Shaping a minibinder for an HPt domain-containing protein

How can a small protein grip a surface where greasy and charged groups lie side by side? That is the problem posed by our target, an HPt domain-containing protein from Chromatiaceae. Its largely helical site mixes hydrophobic side chains with acids, an arginine and small hydroxyl groups. Covering a hydrophobic group is usually favorable, but a polar group that loses its water generally needs a new partner.

Target sequence: MEETHPVIDDRTLAEIRDLMAEDFGDFIERFLVDAADLLDGADRALADGDARGVELSAHTLKSSAASVGARALSEAACDLEASGRSRELSGAGPLLAQTRAELERAGHAFAVQIERKPST

Starting binder sequence: SKEEQIKELEEGLEEYIKKAREKIKKLVNKGPDPLVRNELINFIQSALLGIRFIKRQIERLKKQ

Co-folded model of the target and the binder:
Amino acid sequence: MEETHPVIDDRTLAEIRDLMAEDFGDFIERFLVDAADLLDGADRALADGDARGVELSAHTLKSSAASVGARALSEAACDLEASGRSRELSGAGPLLAQTRAELERAGHAFAVQIERKPST
Amino acid sequence: SKEEQIKELEEGLEEYIKKAREKIKKLVNKGPDPLVRNELINFIQSALLGIRFIKRQIERLKKQ
């Protein structure tokens, strides 16, 4: 386990904030909604034994989390993706639970950043 | 010269960021379609990689 990865990569988040300007808050809020929806989809895929569905949902989450600097979340999604890709779903339940926990931690960290952004 | 190369890279970085912001605004303005959102997310990741690459080249020149 890499001890050097924070929940949020502050440098990456600052770069995103600079790029998005006034759209930053809405972009992050939408990411959190979409991430939760992807994990709900992965849960349903797992319940159905659909390894491809788990892989695809996790792949999308990995990429979107990296894009917002949610490094720990992206790494958890990467592990979940690998479980779906290998079709070894016996460990996917714990990996999915870990990924949800990382989403909650990212959401709390982002809430601090969103509150620091001036309204309009 | 080394100073001139750094200045050119810094100007290129500024223009790269400006163009990235223009595309981001265009994608945001297309609305909430999930496919457009995925395109935006992928583009932001690509833009960050490009920005970091240019910054590293500038830093390498400053260390020489």
């Amino acid at each position: 386990m890499e001890e050097t990865h924070p929940v949020i990569d502050d440098r990456t988040l600052a770069e995103i904030r600079d790029l998005m300007a006034e759209d930053f808050g809405d972009f992050i809020e939408r990411f959190l909604v979409d991430a939760a929806d992807l994990l709900d989809g992965a849960d349903r895929a797992l319940a159905d034994g659909d390894a491809r569905g788990v892989e695809l949902s996790a792949h999308t989450l990995k990429s979107s989390a990296a894009s917002v600097g949610a490094r720990a979340l992206s790494e958890a999604a990467c592990d979940l993706e690998a479980s779906g890709r290998s079709r070894e779903l016996s460990g996917a339940g714990p990996l999915l639970a870990q990924t949800r926990a990382e989403l909650e931690r990212a959401g709390h960290a982002f809430a601090v950043q969103i509150e620091r952004k001036p309204s309009t | 010269s080394k100073e001139e190369q750094i200045k050119e890279l810094e100007e290129g970085l500024e223009e790269y960021i400006k163009k990235a912001r223009e595309k981001i605004k265009k994608l945001v303005n297309k609305g909430p379609d999930p496919l457009v959102r995925n395109e935006l997310i992928n583009f932001i990741q690509s833009a960050l990689l490009g920005i970091r690459f240019i910054k590293r080249q500038i830093e390498r020149l400053k260390k020489q």

The binder has 64 residues and meets the target with two helices joined by a loop. Every structure and every effect on binding described here comes from computation, not experiment. Each step changes the reference, meaning the best design so far, and is judged against it. Only improvements are carried forward, and all changes are in the binder.

Q: In step 1, what does Arg52→Lys do to the predicted strength of the complex?

A: It weakens it, and the starting design remains the reference. Arg52, in helix 2, forms a salt bridge with target Glu15 and a hydrogen bond to target Thr12. Lysine keeps the charge but hardly reaches Glu15, and binder Lys25 also loses its salt bridge with target Asp23. Arginine's longer reach and broad guanidinium group probably matter beyond charge alone.

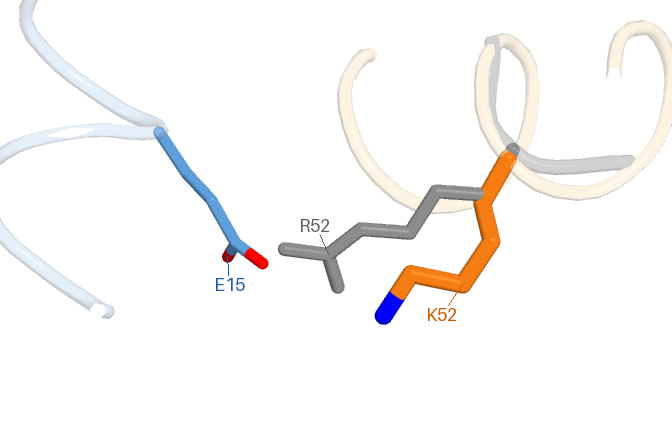
Arg52→Lys near target Glu15, with the old binder laid onto the new pose, the old side chain gray, the new one orange and the target blue. Here and below, any dashes link polar atoms that lie close in one sampled model; a bond that most other predictions lack is treated as absent in the text.

Q: In step 2, would the Arg21→Tyr/Ile41→Asn variant be expected to bind less well than the reference?

A: Yes, less well, so neither change is kept. In helix 1, Arg21 hydrogen-bonds to the backbone of target Asp18 and rests on Leu19, whereas tyrosine lies against target Met20 and Asp23 and bonds to the latter. In helix 2, Ile41 contacts target Phe27 and Ser64, whereas asparagine hydrogen-bonds to Ser63 and Ser67. The new bonds apparently do not repay what is lost, though the blame cannot be divided between the changes.

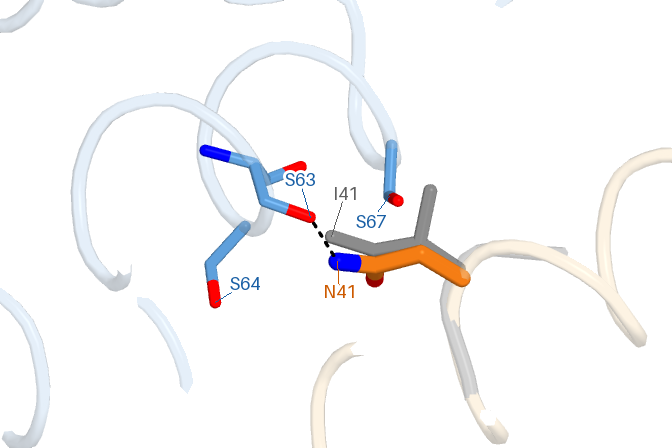
Ile41→Asn with target Ser63, Ser64 and Ser67, the old binder laid onto the new pose.

Q: In step 3, what verdict describes the predicted binding consequence of Ala20→Asn/Val28→Ile?

A: Improvement. Both positions are in helix 1. Residue 20 only grazes target Leu19 before and after. Val28 scarcely meets target Met20 and Asp23, but the larger isoleucine settles against target Phe27 and Arg30, and its backbone hydrogen-bonds to Arg30. Binder Arg21 also gains a bond to the backbone of target Leu19 and contact with Met20 and Ala21, while binder Arg52 loses its bond to Thr12. Binder Arg37 no longer sits near the like charge of target Arg30. The contacts suggest that Ile28 contributes more, but neither change is tested alone. Both enter the reference.

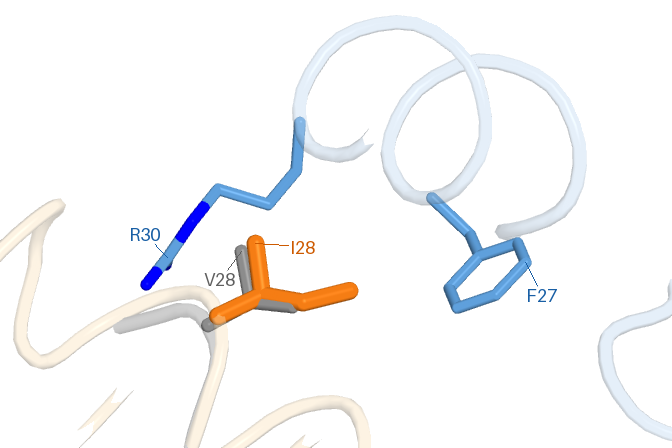
Val28→Ile with target Phe27 and Arg30, the old binder laid onto the new pose.

Q: In step 4, does Arg52→Tyr cost us anything in predicted binding?

A: Yes, a great deal, and arginine stays. Arg52 lies along target Glu15 and pairs with its charge, which neutral tyrosine cannot do. The variant has no reliable placement on the target, so the missing salt bridge is a plausible cause rather than a demonstrated one.

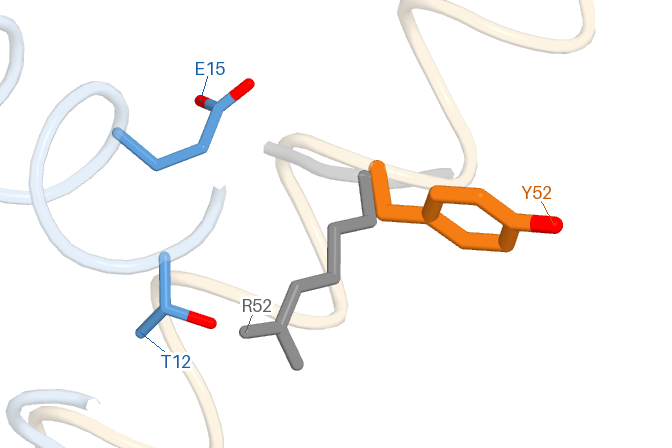
Arg52→Tyr with target Thr12 and Glu15.

Q: In step 5, does Ile28→Leu/Pro32→Ile render the binder less effective in the model?

A: No, it is about equally effective, and the reference stands. Leucine keeps contact with target Phe27 and Arg30 and adds Asp26, although the backbone bonds from binder residues 28 and 31 to Arg30 disappear. In the loop, Pro32 brushes target Arg30 and Asp34, while isoleucine finds no consistent partner. Gains and losses may offset each other.

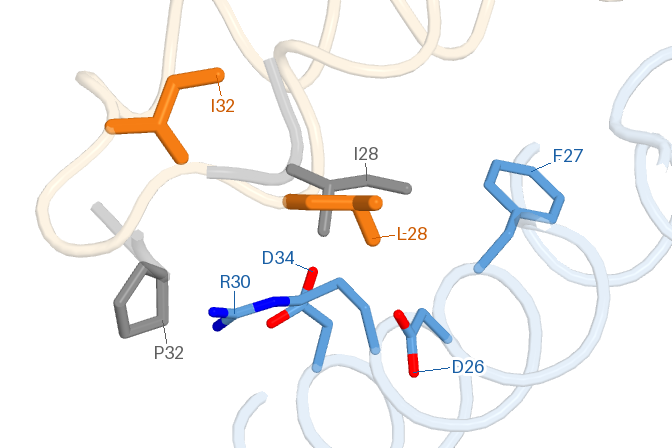
Ile28→Leu/Pro32→Ile with target Asp26, Phe27, Arg30 and Asp34.

Q: In step 6, what does Arg21→Glu/Arg52→Lys do to the computed strength of the complex?

A: It weakens it greatly, and both changes are dropped. In the reference, Arg21 hydrogen-bonds to the backbone of target Asp18 and Leu19, and Arg52 pairs with target Glu15. The variant cannot be positioned with confidence. Glutamate cannot donate those hydrogen bonds and may be repelled by nearby acids, but Lys52 is already unfavorable alone, so the loss may be shared.

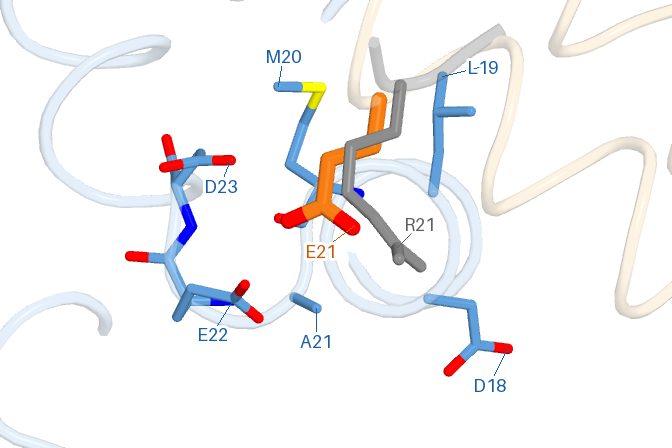
Arg21→Glu with target Asp18 through Asp23, the variant laid onto the earlier design's pose.

Q: In step 7, would the Arg21→Phe variant be predicted to bind less well than the reference?

A: Yes, far less well, so it is set aside. Besides bonding to the target backbone, Arg21 rests against target Met20 and Ala21. A phenyl ring offers packing surface but neither charge nor hydrogen bond donors, which may be why no dependable complex emerges.

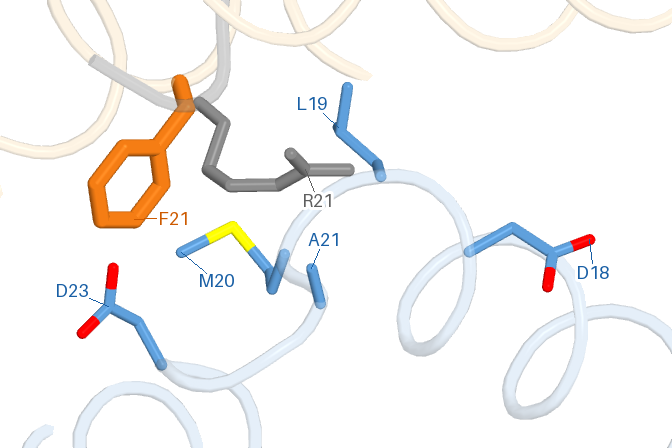
Arg21→Phe with target Asp18, Leu19, Met20, Ala21 and Asp23.

Q: In step 8, what is the modelled binding consequence of Ile24→Trp?

A: None. Ile24, in helix 1, covers target Leu19 and Met20, while tryptophan spans Met20, Asp23 and Phe27. Meanwhile binder Arg21 loses its packing against target Met20 and Ala21, and binder Arg52 regains its bond to Thr12. There seems to be room for a large ring but no net reward, so Ile24 stays.

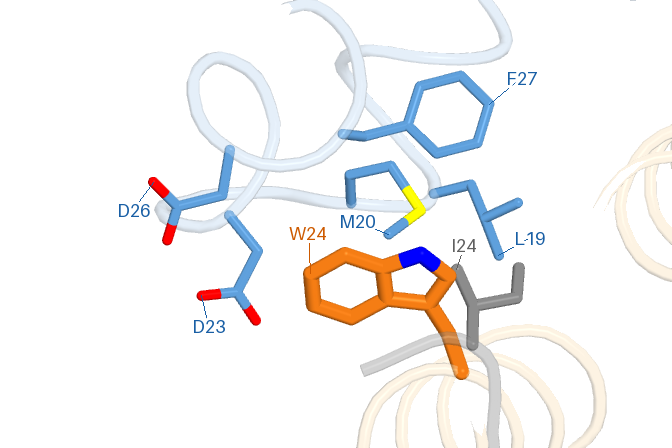
Ile24→Trp with target Leu19, Met20, Asp23, Asp26 and Phe27.

Q: In step 9, does Tyr16→Phe cost us any predicted binding?

A: No, it gains binding in the model, and Phe16 joins the reference. Neither ring at this helix 1 position makes lasting contact with the target. Elsewhere, binder Leu48 picks up target Ser67, while binder Ile41 leaves Ser63 and binder Gln45 loses its hydrogen bond to Ser67. These shifts do not explain the gain. Removing the hydroxyl might alter the binder's own packing.

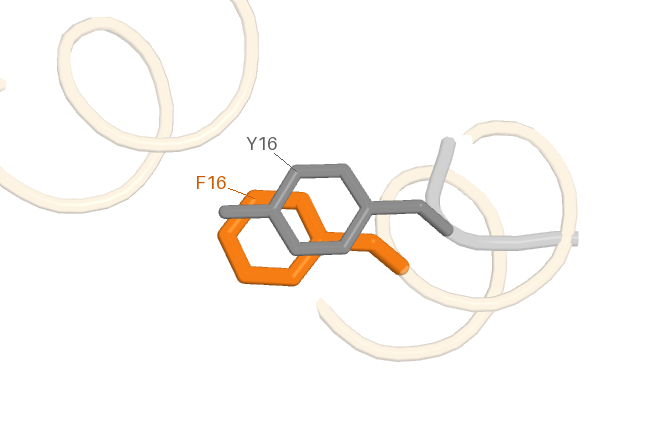
Tyr16→Phe, with no target residue near enough to be drawn.

Q: In step 10, is Pro32→Gly expected to make the binder less effective?

A: Yes, much less effective, and proline is retained. Proline only skims target Arg30, and glycine only skims Arg30 and Asp34. Binder Leu48 shifts from target Ser67 to Glu15, and binder Arg37 even gains a salt bridge with Asp34, so the contacts give no clear cause. Glycine may loosen the loop, which would fit the tolerance of the more restricted isoleucine in the paired change of step 5.

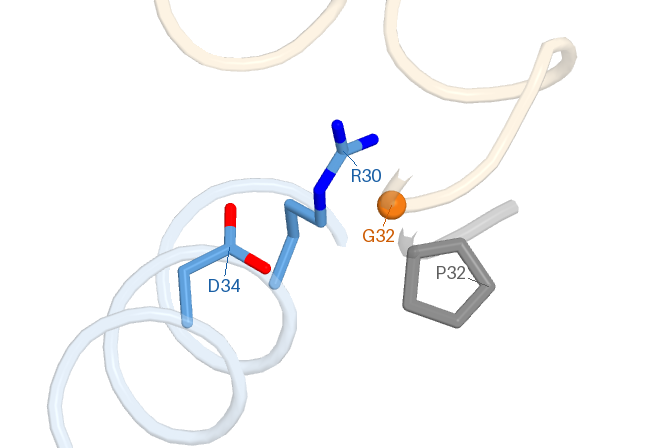
Pro32→Gly with target Arg30 and Asp34.

Q: In step 11, how does Leu27→Met/Ala47→Glu affect the predicted strength of the complex?

A: It weakens it sharply, and neither change is kept. Leu27 in helix 1 is marginally in touch with target Arg30, as Ala47 in helix 2 is with target Leu19. The variant yields no trustworthy arrangement to inspect. A carboxylate beside hydrophobic Leu19 could be costly, but methionine could also disturb the binder's packing.

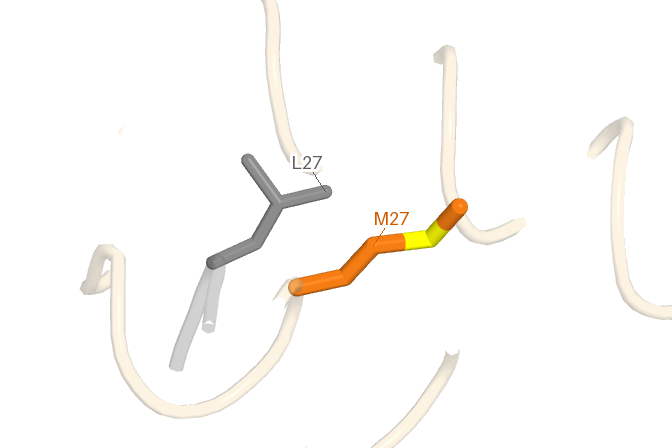
Leu27→Met, with no target residue close enough to appear.

Q: In step 12, would the Leu48→Ala variant be expected to bind less well than the reference?

A: Yes, far less well, so leucine stays. From helix 2, Leu48 reaches target Ile16 and Ser67. With alanine, the binder's position becomes uncertain. A lone methyl group probably leaves too much of this patch uncovered.

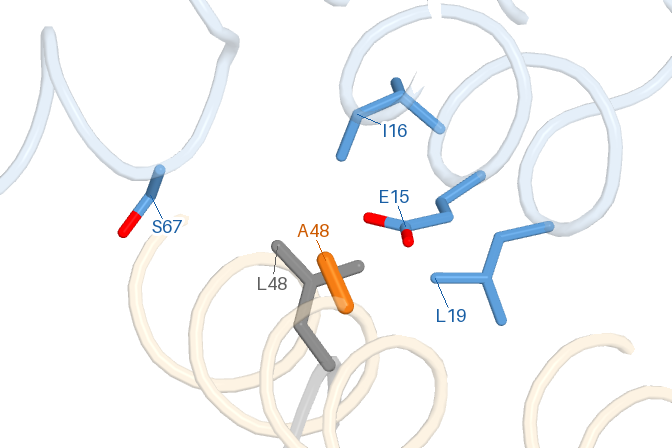
Leu48→Ala with target Glu15, Ile16, Leu19 and Ser67.

Q: In step 13, which word sums up the predicted effect of Ile41→Thr/Gln45→Lys on binding?

A: Decline. In helix 2, Ile41 sits against target Ser64, and Gln45 lightly touches Ser63 and Ser67. Threonine contacts both Ser63 and Ser64, while lysine hydrogen-bonds to Ser63 and leans on Ser67, which binder Leu48 no longer contacts. As in step 2, a more polar residue 41 accompanies a loss despite new bonding to the serines, though neither step isolates it. The reference is unchanged.

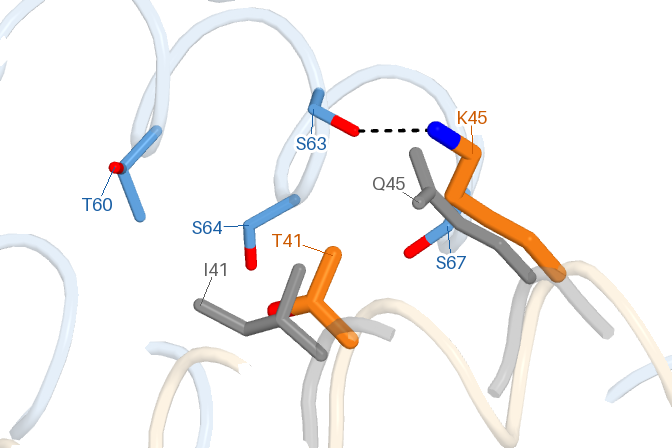
Ile41→Thr/Gln45→Lys with target Thr60, Ser63, Ser64 and Ser67.

Q: In step 14, does Arg21→Ile carry a cost in computed binding?

A: Yes, a heavy one, and the change is discarded. No convincing bound structure is found. Isoleucine's short hydrocarbon side chain cannot reproduce arginine's bonds to the backbone of target Asp18 and Leu19. Together with phenylalanine, it suggests that hydrophobic contact is not enough here.

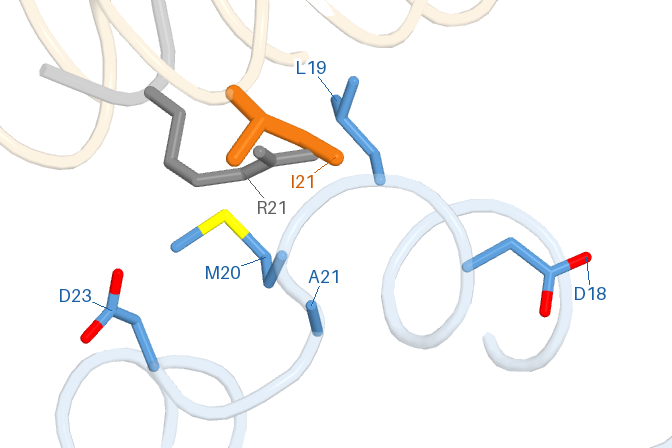
Arg21→Ile with target Asp18, Leu19, Met20, Ala21 and Asp23.

Q: In step 15, does Ile17→Val render the binder less effective, as modelled?

A: No, it is about as effective, and Ile17 remains. Either side chain reaches target Leu19 from helix 1, so isoleucine's extra carbon appears dispensable.

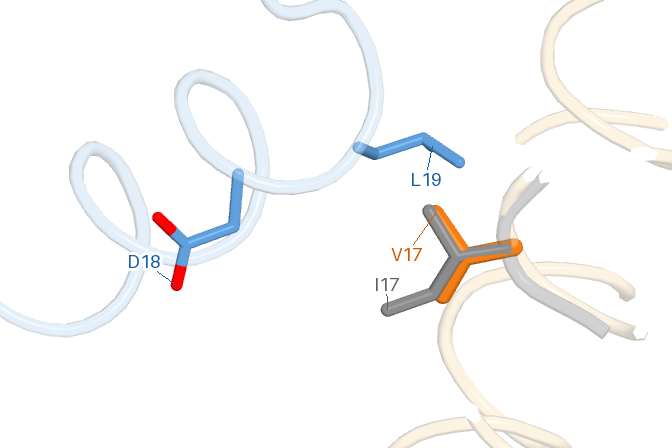
Ile17→Val with target Asp18 and Leu19.

Q: In step 16, what does Ile17→Gly/Arg37→Glu do to the expected strength of the complex?

A: It weakens it severely, and the reference holds. Ile17 contacts target Leu19, and Arg37, in helix 2, lies against target Asp34 and Leu38. The variant's placement is too uncertain to give new contacts. Glycine removes a side chain and tends to destabilize helices, while glutamate brings a like charge toward Asp34. Either or both could be responsible.

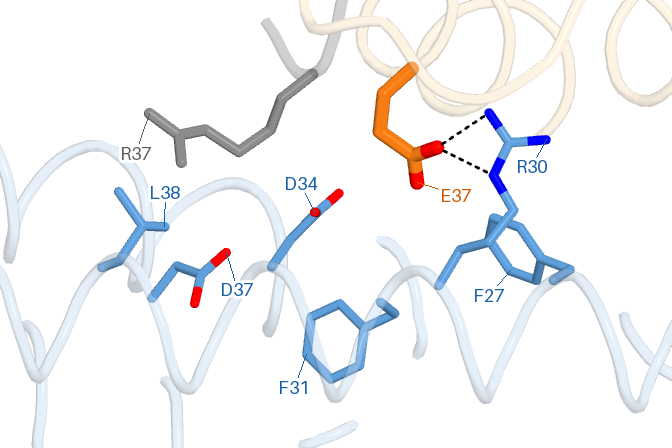
Arg37→Glu with target residues including Arg30, Asp34, Asp37 and Leu38.

Q: In step 17, is the Leu48→Phe variant predicted to bind less well than the reference?

A: No, about as well, so Leu48 is kept. Phenylalanine preserves the contact with target Ile16 and trades Ser67 for Glu15 and Leu19, while binder Gln45 regains its hydrogen bond to Ser67. Read alongside alanine, this suggests that the position needs hydrophobic bulk more than one exact shape.

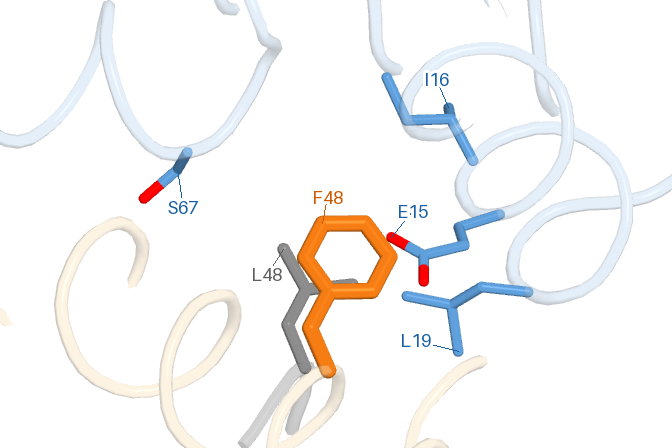
Leu48→Phe with target Glu15, Ile16, Leu19 and Ser67.

Q: In step 18, what verdict describes the computed binding consequence of Ile44→Thr?

A: Improvement. Both side chains sit against target Phe27 from helix 2, so the contacts do not reveal why. Threonine is branched like isoleucine but smaller and more polar, and it may simply fit this spot more comfortably. Thr44 is carried forward.

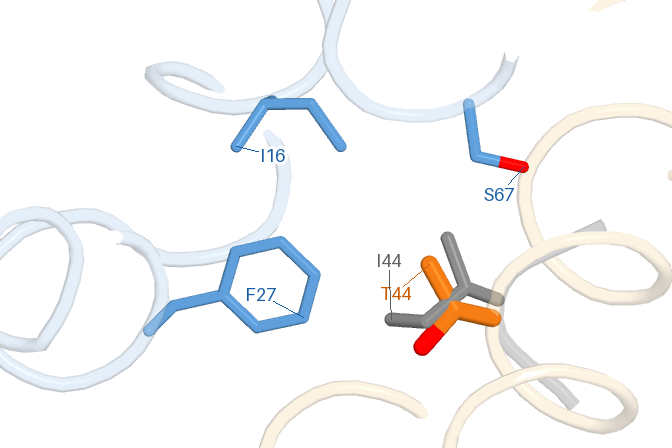
Ile44→Thr with target Ile16, Phe27 and Ser67.

The best design overall carries Tyr16→Phe/Ala20→Asn/Val28→Ile/Ile44→Thr. It is predicted to bind far better than the starting design, and its interface is modelled with confidence.

Final binder sequence: SKEEQIKELEEGLEEFIKKNREKIKKLINKGPDPLVRNELINFTQSALLGIRFIKRQIERLKKQ

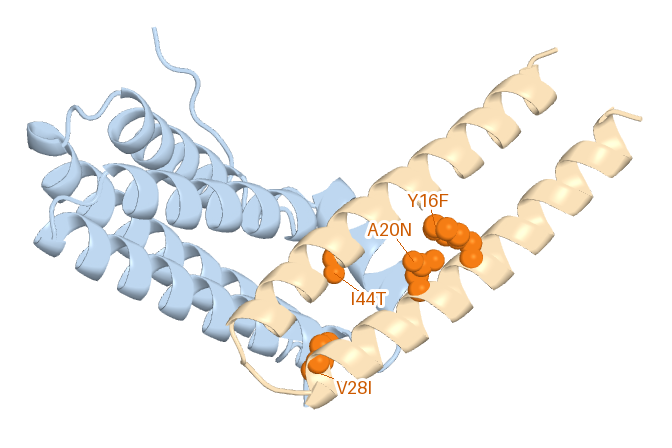
The whole final complex, with the target pale blue, the binder pale orange and the side chains that differ from the start as orange spheres.

What does this target want from a binder? The predictions favor hydrophobic cover for target Ile16, Leu19, Met20 and Phe27, supplied by binder positions 17, 24, 28, 48 and 51. Valine is tolerated at 17 and tryptophan at 24, while 48 calls for a large side chain such as leucine or phenylalanine. Ile28, adopted together with Asn20, also reaches target Arg30, to which its backbone and that of binder Gly31 hydrogen-bond. Threonine at 44 and phenylalanine at 16 are preferred for reasons the contacts leave open.

Around that patch, the predictions favor arginine at 21, bonding to the backbone of target Asp18 and Leu19, and arginine at 52, pairing with target Glu15. They argue against replacing either arginine, shrinking 48 to alanine or putting glycine at loop position 32. With less certainty, because the evidence comes from paired changes, they also discourage polar residues at 41, glycine at 17 and glutamate at 37 or 47.